# Substitutions in an antibody Fv against a paraflagellar rod component

Target, a paraflagellar rod component from Euglenozoa: MPNLCASATFNPPVITILGSALREETIKVMEQRIPASVSTSSSPSKEPIKFLFYPNPDHWRMELSQHFCNDLHKSAVFLAIIEALEGEGWNLRASNSTRDNDSGKETTKLFFARNP

Starting Fv: VH: QVQLVQSGAEVKKPGASVKVSCKASGYTLTFLLAHWVRQAPGQGLEWMGRIIIQRGDTKYAPRLQDRVTMTRDTSTSTVYMELSSLRSEDTAVYYCARSSFGNELYWGQGTTVTVSS VL: DVVMTQSPLSLPVTLGQPASISCKSSQSLLHEFGRNKLNWFQQRPGQSPRRLIYWASTRDSGVPDRFSGSGSGTDFTLKISRVEAEDVGVYYCMQSYSELHTFGQGTRLEIK

The site centred on target residues F51 to W60, a stretch of strand and loop offering aromatic rings, accessible backbone and the polar N56 and D58. The heavy chain covered target F53, P55 and W60 and reached a second loop at S20 and A21, while the light chain met target N56 and P57.

None of these antibodies was made or assayed; all structures and binding effects were predicted. Numbering runs sequentially along each chain, and binder residues are labelled heavy or light. Each design was built from, and compared with, the best so far, called the reference.

## Heavy G102E

Heavy G102, in CDR-H3, hydrogen-bonded through its backbone to target D58. With glutamate there, computed binding went up, and this design became the reference. The same backbone bond persisted, so the contacts did not explain the gain. Replacing a flexible glycine may have steadied the loop.

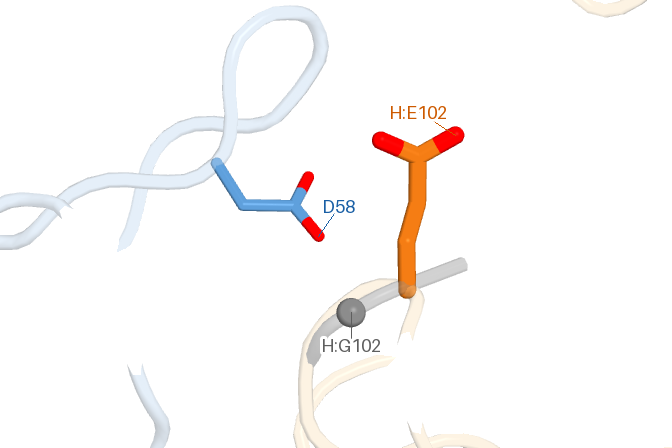
Heavy G102E beside target D58, with the old residue gray, the new one orange and the target blue. Throughout, dashed lines are the polar contacts of just the one model drawn; some don't hold up in repeat predictions, and the text doesn't count them.

## Heavy L29E

Heavy L29, in CDR-H1, lay against target R23. Substituting glutamate was predicted to be neutral, and the reference stayed. The new side chain only grazed target A21, and heavy F101 left target H59, suggesting that neither lost contact mattered much.

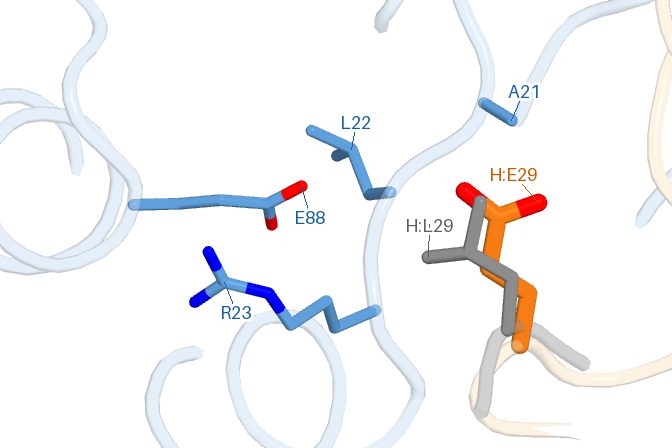
Heavy L29E near target A21, L22 and R23.

## Heavy L32Y/F101S

Heavy L32, in CDR-H1, touched target F53 and W60, while heavy F101, in CDR-H3, spread across both rings, target G19 to A21, D58 and H59. The double substitution ranked far lower. Heavy Y32 still met both rings, but heavy S101 retained only target A21, and light H31 lost its hydrogen bond to target N56. Removing the large phenyl group was the likelier cause, though the two effects were not separated.

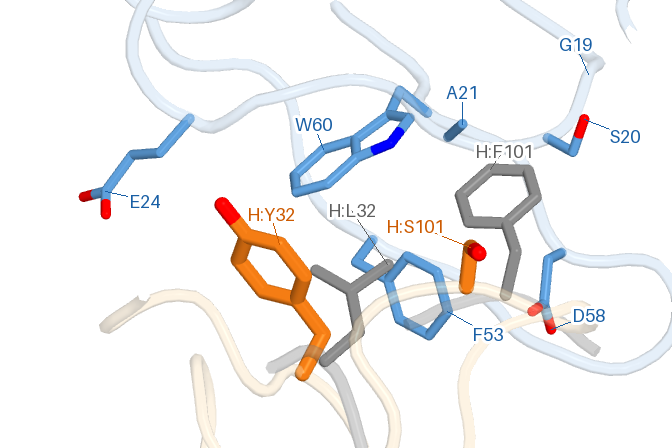
Heavy L32Y/F101S among target residues including A21, F53 and W60.

## Heavy Q54W

In CDR-H2, heavy Q54 hydrogen-bonded to the backbone of target F51 and F53 and rested on target L52. Tryptophan was predicted to be severely damaging. The variant could not be placed reliably, leaving its contacts unknown. A glutamine amide both donates and accepts hydrogen bonds, a pairing with backbone that a bulky indole probably could not reproduce.

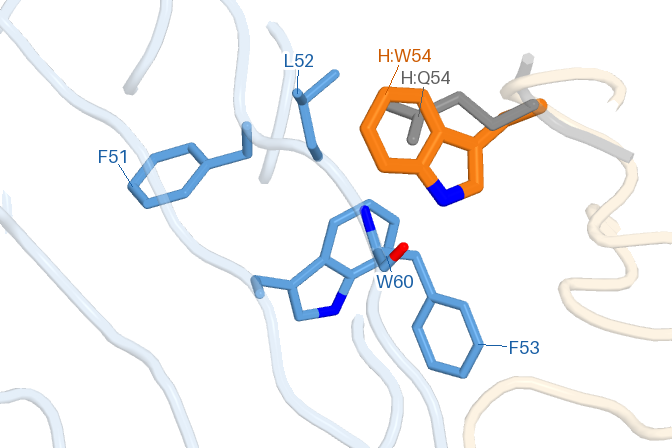
Heavy Q54W, laid onto the earlier design's pose, with target F51, L52, F53 and W60.

## Heavy T30R

Heavy T30, in CDR-H1, only brushed target E24. Arginine left computed binding about level and was not kept. Despite the opposite charge nearby, it found no lasting partner, perhaps remaining in solvent. The bond from light H31 to target N56 disappeared without evident cost.

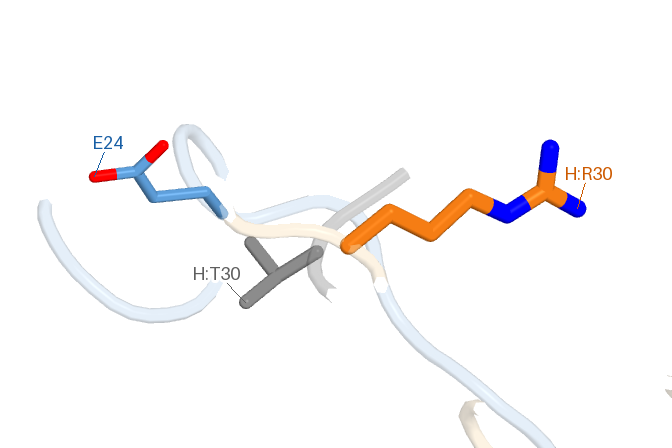
Heavy T30R next to target E24.

## Heavy R55H

Heavy R55, in CDR-H2, hydrogen-bonded to the backbone of target F53 and leaned on target Y54. The modelled interface deteriorated with histidine. The backbone bond survived, but the contact with target Y54 went, as did the bond from light H31 to target N56. Histidine probably lacked the reach to lie along the strand.

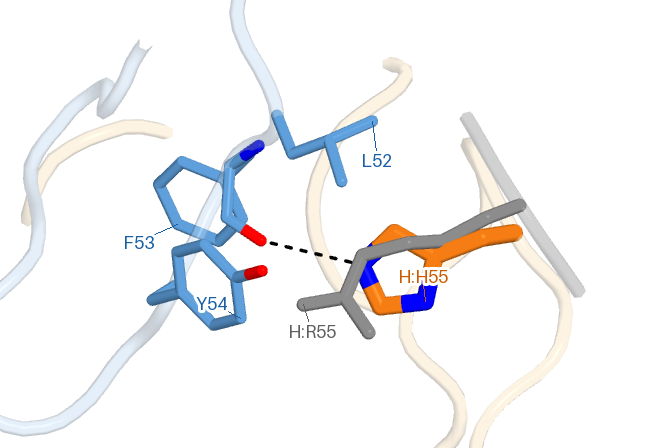
Heavy R55H alongside target L52, F53 and Y54.

## Light H31L

Light H31, in CDR-L1, sat against target N56 and hydrogen-bonded to it. Leucine was predicted to be tolerated, without displacing the reference. It made no persistent contact, and light K37 also lost its bond to target N56. These polar contacts therefore seemed dispensable.

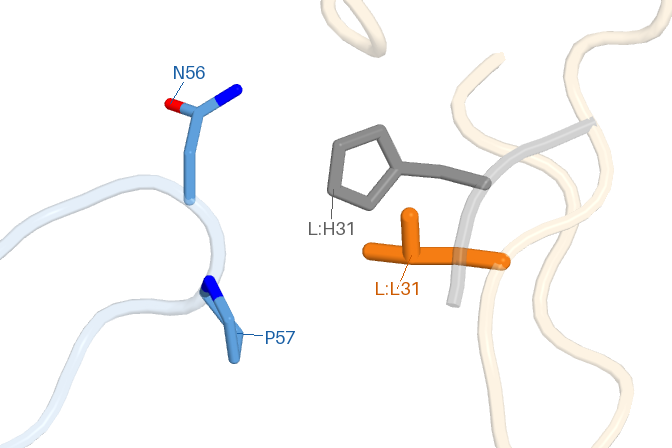
Light H31L with target N56 and P57.

## Heavy L33T/R55T

Heavy L33, in CDR-H1, covered target F53 and P55, while heavy R55 held the backbone of target F53 and touched target Y54. With threonine at both positions, computed binding went down. Heavy T33 scarcely reached target F53 and heavy T55 disengaged, although heavy I52 gained contact with target F53. Both threonines were plausibly too short, but their shares of the loss were unresolved.

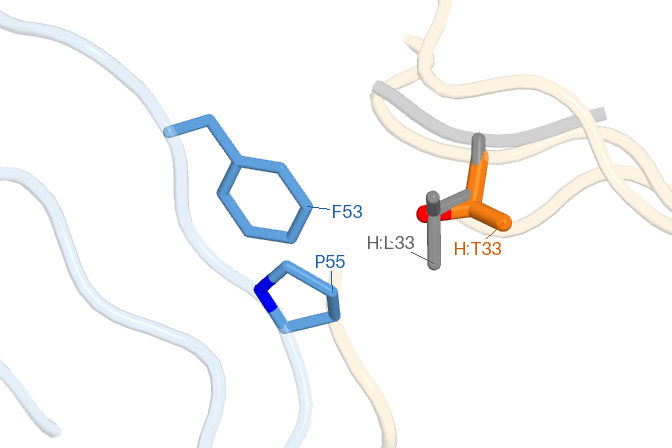
Heavy L33T facing target F53 and P55.

## Heavy S99R/light H31R

Heavy S99, in CDR-H3, had no stable partner, and light H31 bonded to target N56. Arginine at both positions was predicted to be advantageous, and the pair joined heavy G102E in the reference.

Heavy R99 formed a salt bridge with target D58, and light R31 kept a hydrogen bond to target N56. The pose also shifted: heavy F101 traded target S20, A21 and F53 for E24, heavy E102 met target R23, and heavy R55 reached target L52. Charge pairing with target D58 was a likely contributor, although neither substitution was examined alone.

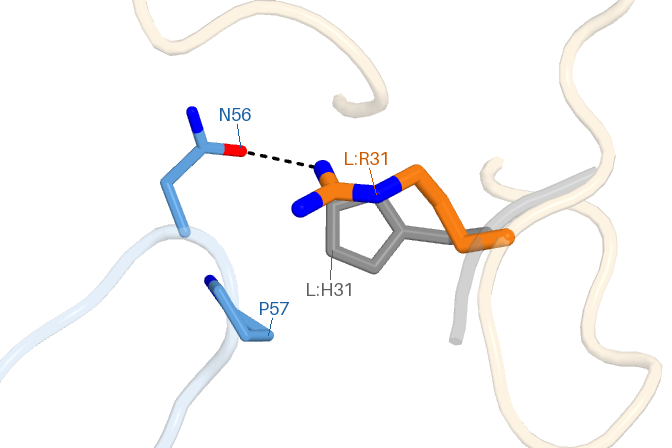
Light H31R near target N56 and P57, with the earlier binder laid onto the variant's pose.

## Heavy E102W

Heavy E102 now rested against target R23. The tryptophan design ranked lower. Its ring merely skimmed target A21, and light F33 and light R35 both lost hold of target G19. An acidic side chain probably suited the neighbourhood of a target arginine better than a large neutral one.

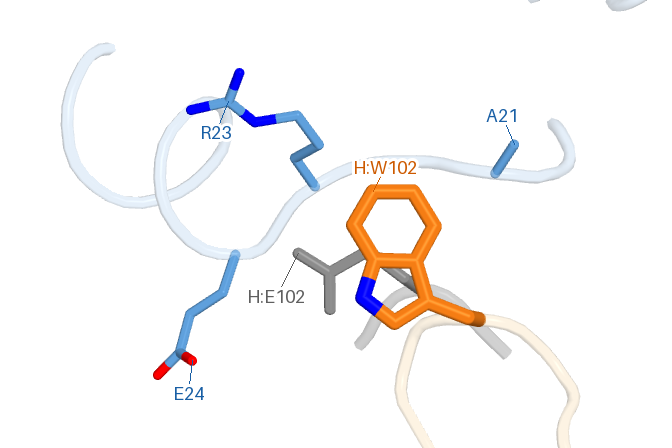
Heavy E102W with target A21, R23 and E24.

## Heavy T30R/light E99T

In the shifted pose, heavy T30 hydrogen-bonded to target E24, and light E99, in CDR-L3, lay against target N56. Changing both was predicted to be deleterious. Heavy R30 touched target E24 without that bond, and light T99 hardly met target N56. Heavy T30R had been neutral earlier, but now had a hydrogen bond to lose, so either substitution could have been responsible.

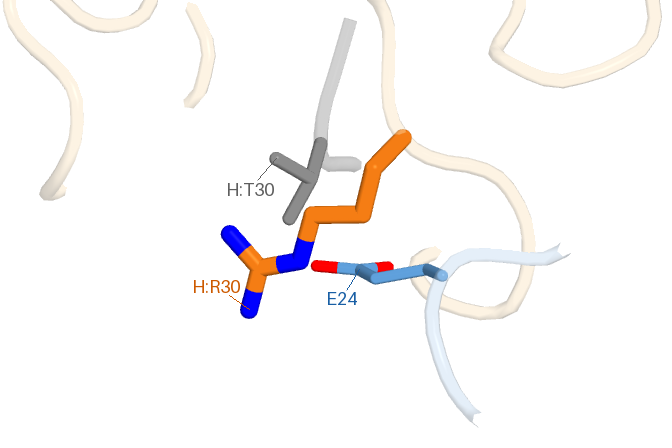
Heavy T30R and target E24.

## Heavy L32P/light R35E

Heavy L32 sat on target F53 and W60, and light R35, in CDR-L1, hydrogen-bonded to the backbone of target G19. Computed binding fell steeply. Heavy P32 still touched both rings and heavy T30 gained a backbone bond to target E24, but light E35 had no regular partner and light F33 left target G19. Proline may have strained CDR-H1, and glutamate cannot replace arginine as a hydrogen-bond donor; either could have contributed.

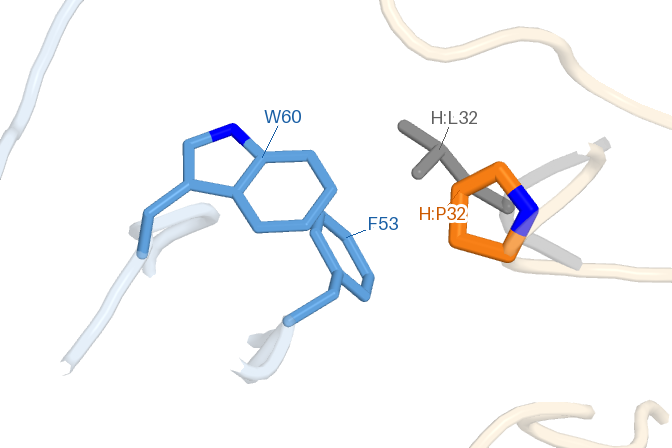
Heavy L32P against target F53 and W60.

## Heavy Q54E/R99S

Heavy Q54 bonded to the backbone of target F51 and F53, and heavy R99 paired with target D58. The modelled interface deteriorated sharply on replacing both. Heavy E54 made only glancing contact with target F51 to F53, heavy S99 had no steady partner, and heavy R55 came off target L52 and Y54. Heavy F101 moved from target E24 back to S20 and A21. Losing the amide donor and the salt bridge together probably loosened both heavy-chain loops.

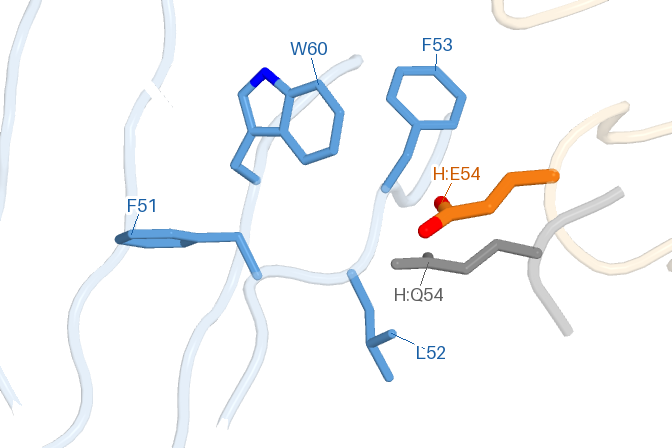
Heavy Q54E beside target F51, L52, F53 and W60.

## Heavy L33K

Heavy L33 lay on the ring of target F53. Lysine ranked lower. It preserved that contact, and heavy I52 joined it, but heavy E102 lost target R23 and light R35 lost its bond to target G19. A charge beside this hydrophobic surface was probably costly to desolvate.

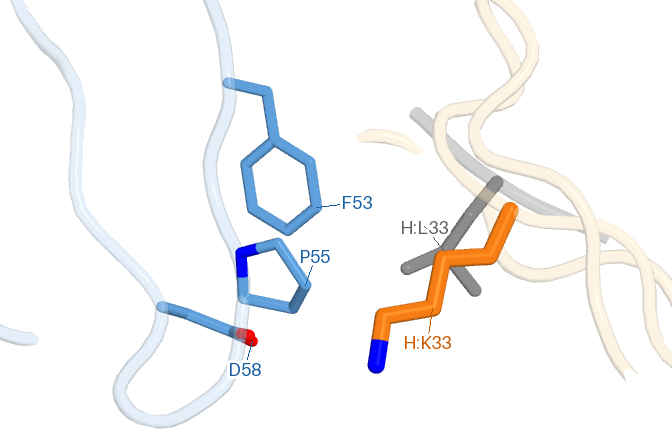
Heavy L33K near target F53, P55 and D58.

## Heavy R99Y/light S98D

Heavy R99 bridged to target D58, whereas light S98, in CDR-L3, just grazed target N56. This pair of substitutions was predicted to be damaging. Heavy Y99 found no consistent contact, and light D98 remained marginal. Heavy F101 again returned to target S20 and A21, suggesting that the salt bridge had supported the shifted pose, though a cost from the aspartate could not be excluded.

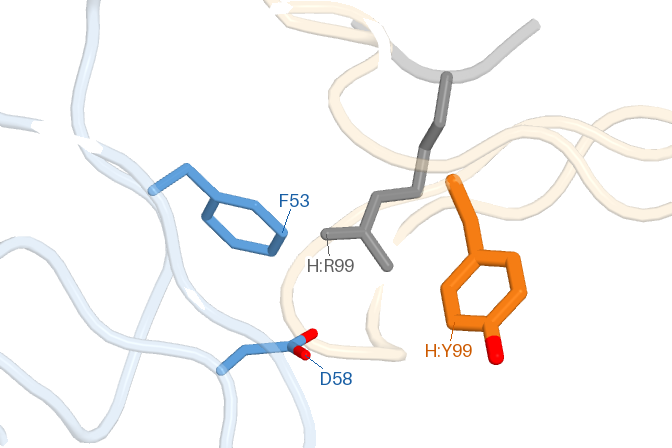
Heavy R99Y with target F53 and D58.

## Heavy I52V/light R35F

Heavy I52, in CDR-H2, touched target P55, and light R35 bonded to the backbone of target G19. The modelled interface improved, and both substitutions were kept. Heavy V52 stayed on target P55, now joined by heavy L33, while light F35 settled against target N3. Heavy F101 reached target L22, and heavy E102 formed a backbone-to-backbone hydrogen bond with it. The smaller valine, the new ring or both may have let the loops seat more closely.

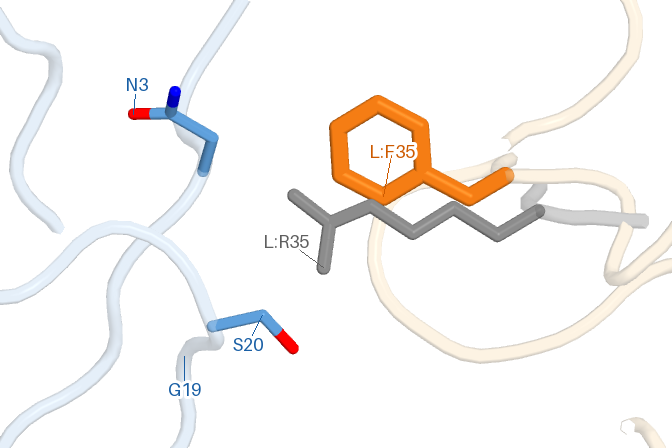
Light R35F among target N3, G19 and S20.

## The final design

The best design combined heavy I52V/S99R/G102E with light H31R/R35F. It ranked far higher than the start, and its interface was predicted with confidence.

Final Fv: VH: QVQLVQSGAEVKKPGASVKVSCKASGYTLTFLLAHWVRQAPGQGLEWMGRIVIQRGDTKYAPRLQDRVTMTRDTSTSTVYMELSSLRSEDTAVYYCARRSFENELYWGQGTTVTVSS VL: DVVMTQSPLSLPVTLGQPASISCKSSQSLLREFGFNKLNWFQQRPGQSPRRLIYWASTRDSGVPDRFSGSGSGTDFTLKISRVEAEDVGVYYCMQSYSELHTFGQGTRLEIK

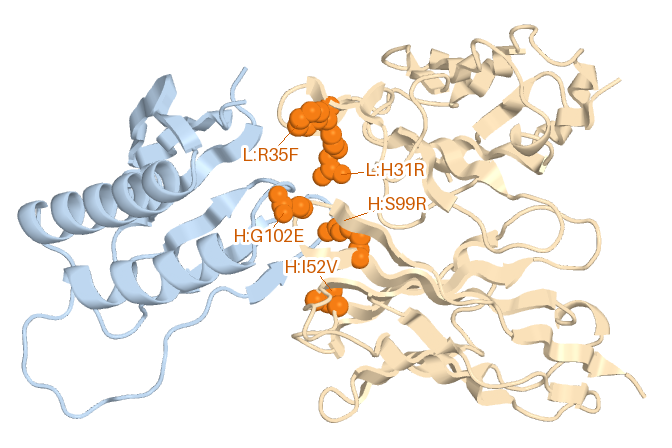
The whole final complex, with the target pale blue, the binder pale orange and side chains that differ from the start as orange spheres.

## What this target wants from a binder

Along target F51 to P55, the predictions favored an amide at heavy 54 to pair with backbone and a long arginine at heavy 55. They favored aliphatic side chains at heavy 32, 33 and 52 over target F53, P55 and W60.

In CDR-H3, the preferred combination was arginine at heavy 99 for target D58, phenylalanine at heavy 101 against target L22 to E24, I27 and W60, and glutamate at heavy 102, which ended in a salt bridge with target R114. Aromatic rings at light 33 and 35 covered the target's N-terminal segment, while the backbone of light S96 and Y97 held target N56.

Heavy 29 and light 31 appeared more permissive. The predictions argued against tryptophan at heavy 54 or 102, lysine at heavy 33 and shorter side chains at heavy 55. Less directly, paired substitutions warned against an acid at heavy 54 or light 35, proline at heavy 32, a small residue at heavy 101 and loss of the positive charge at heavy 99.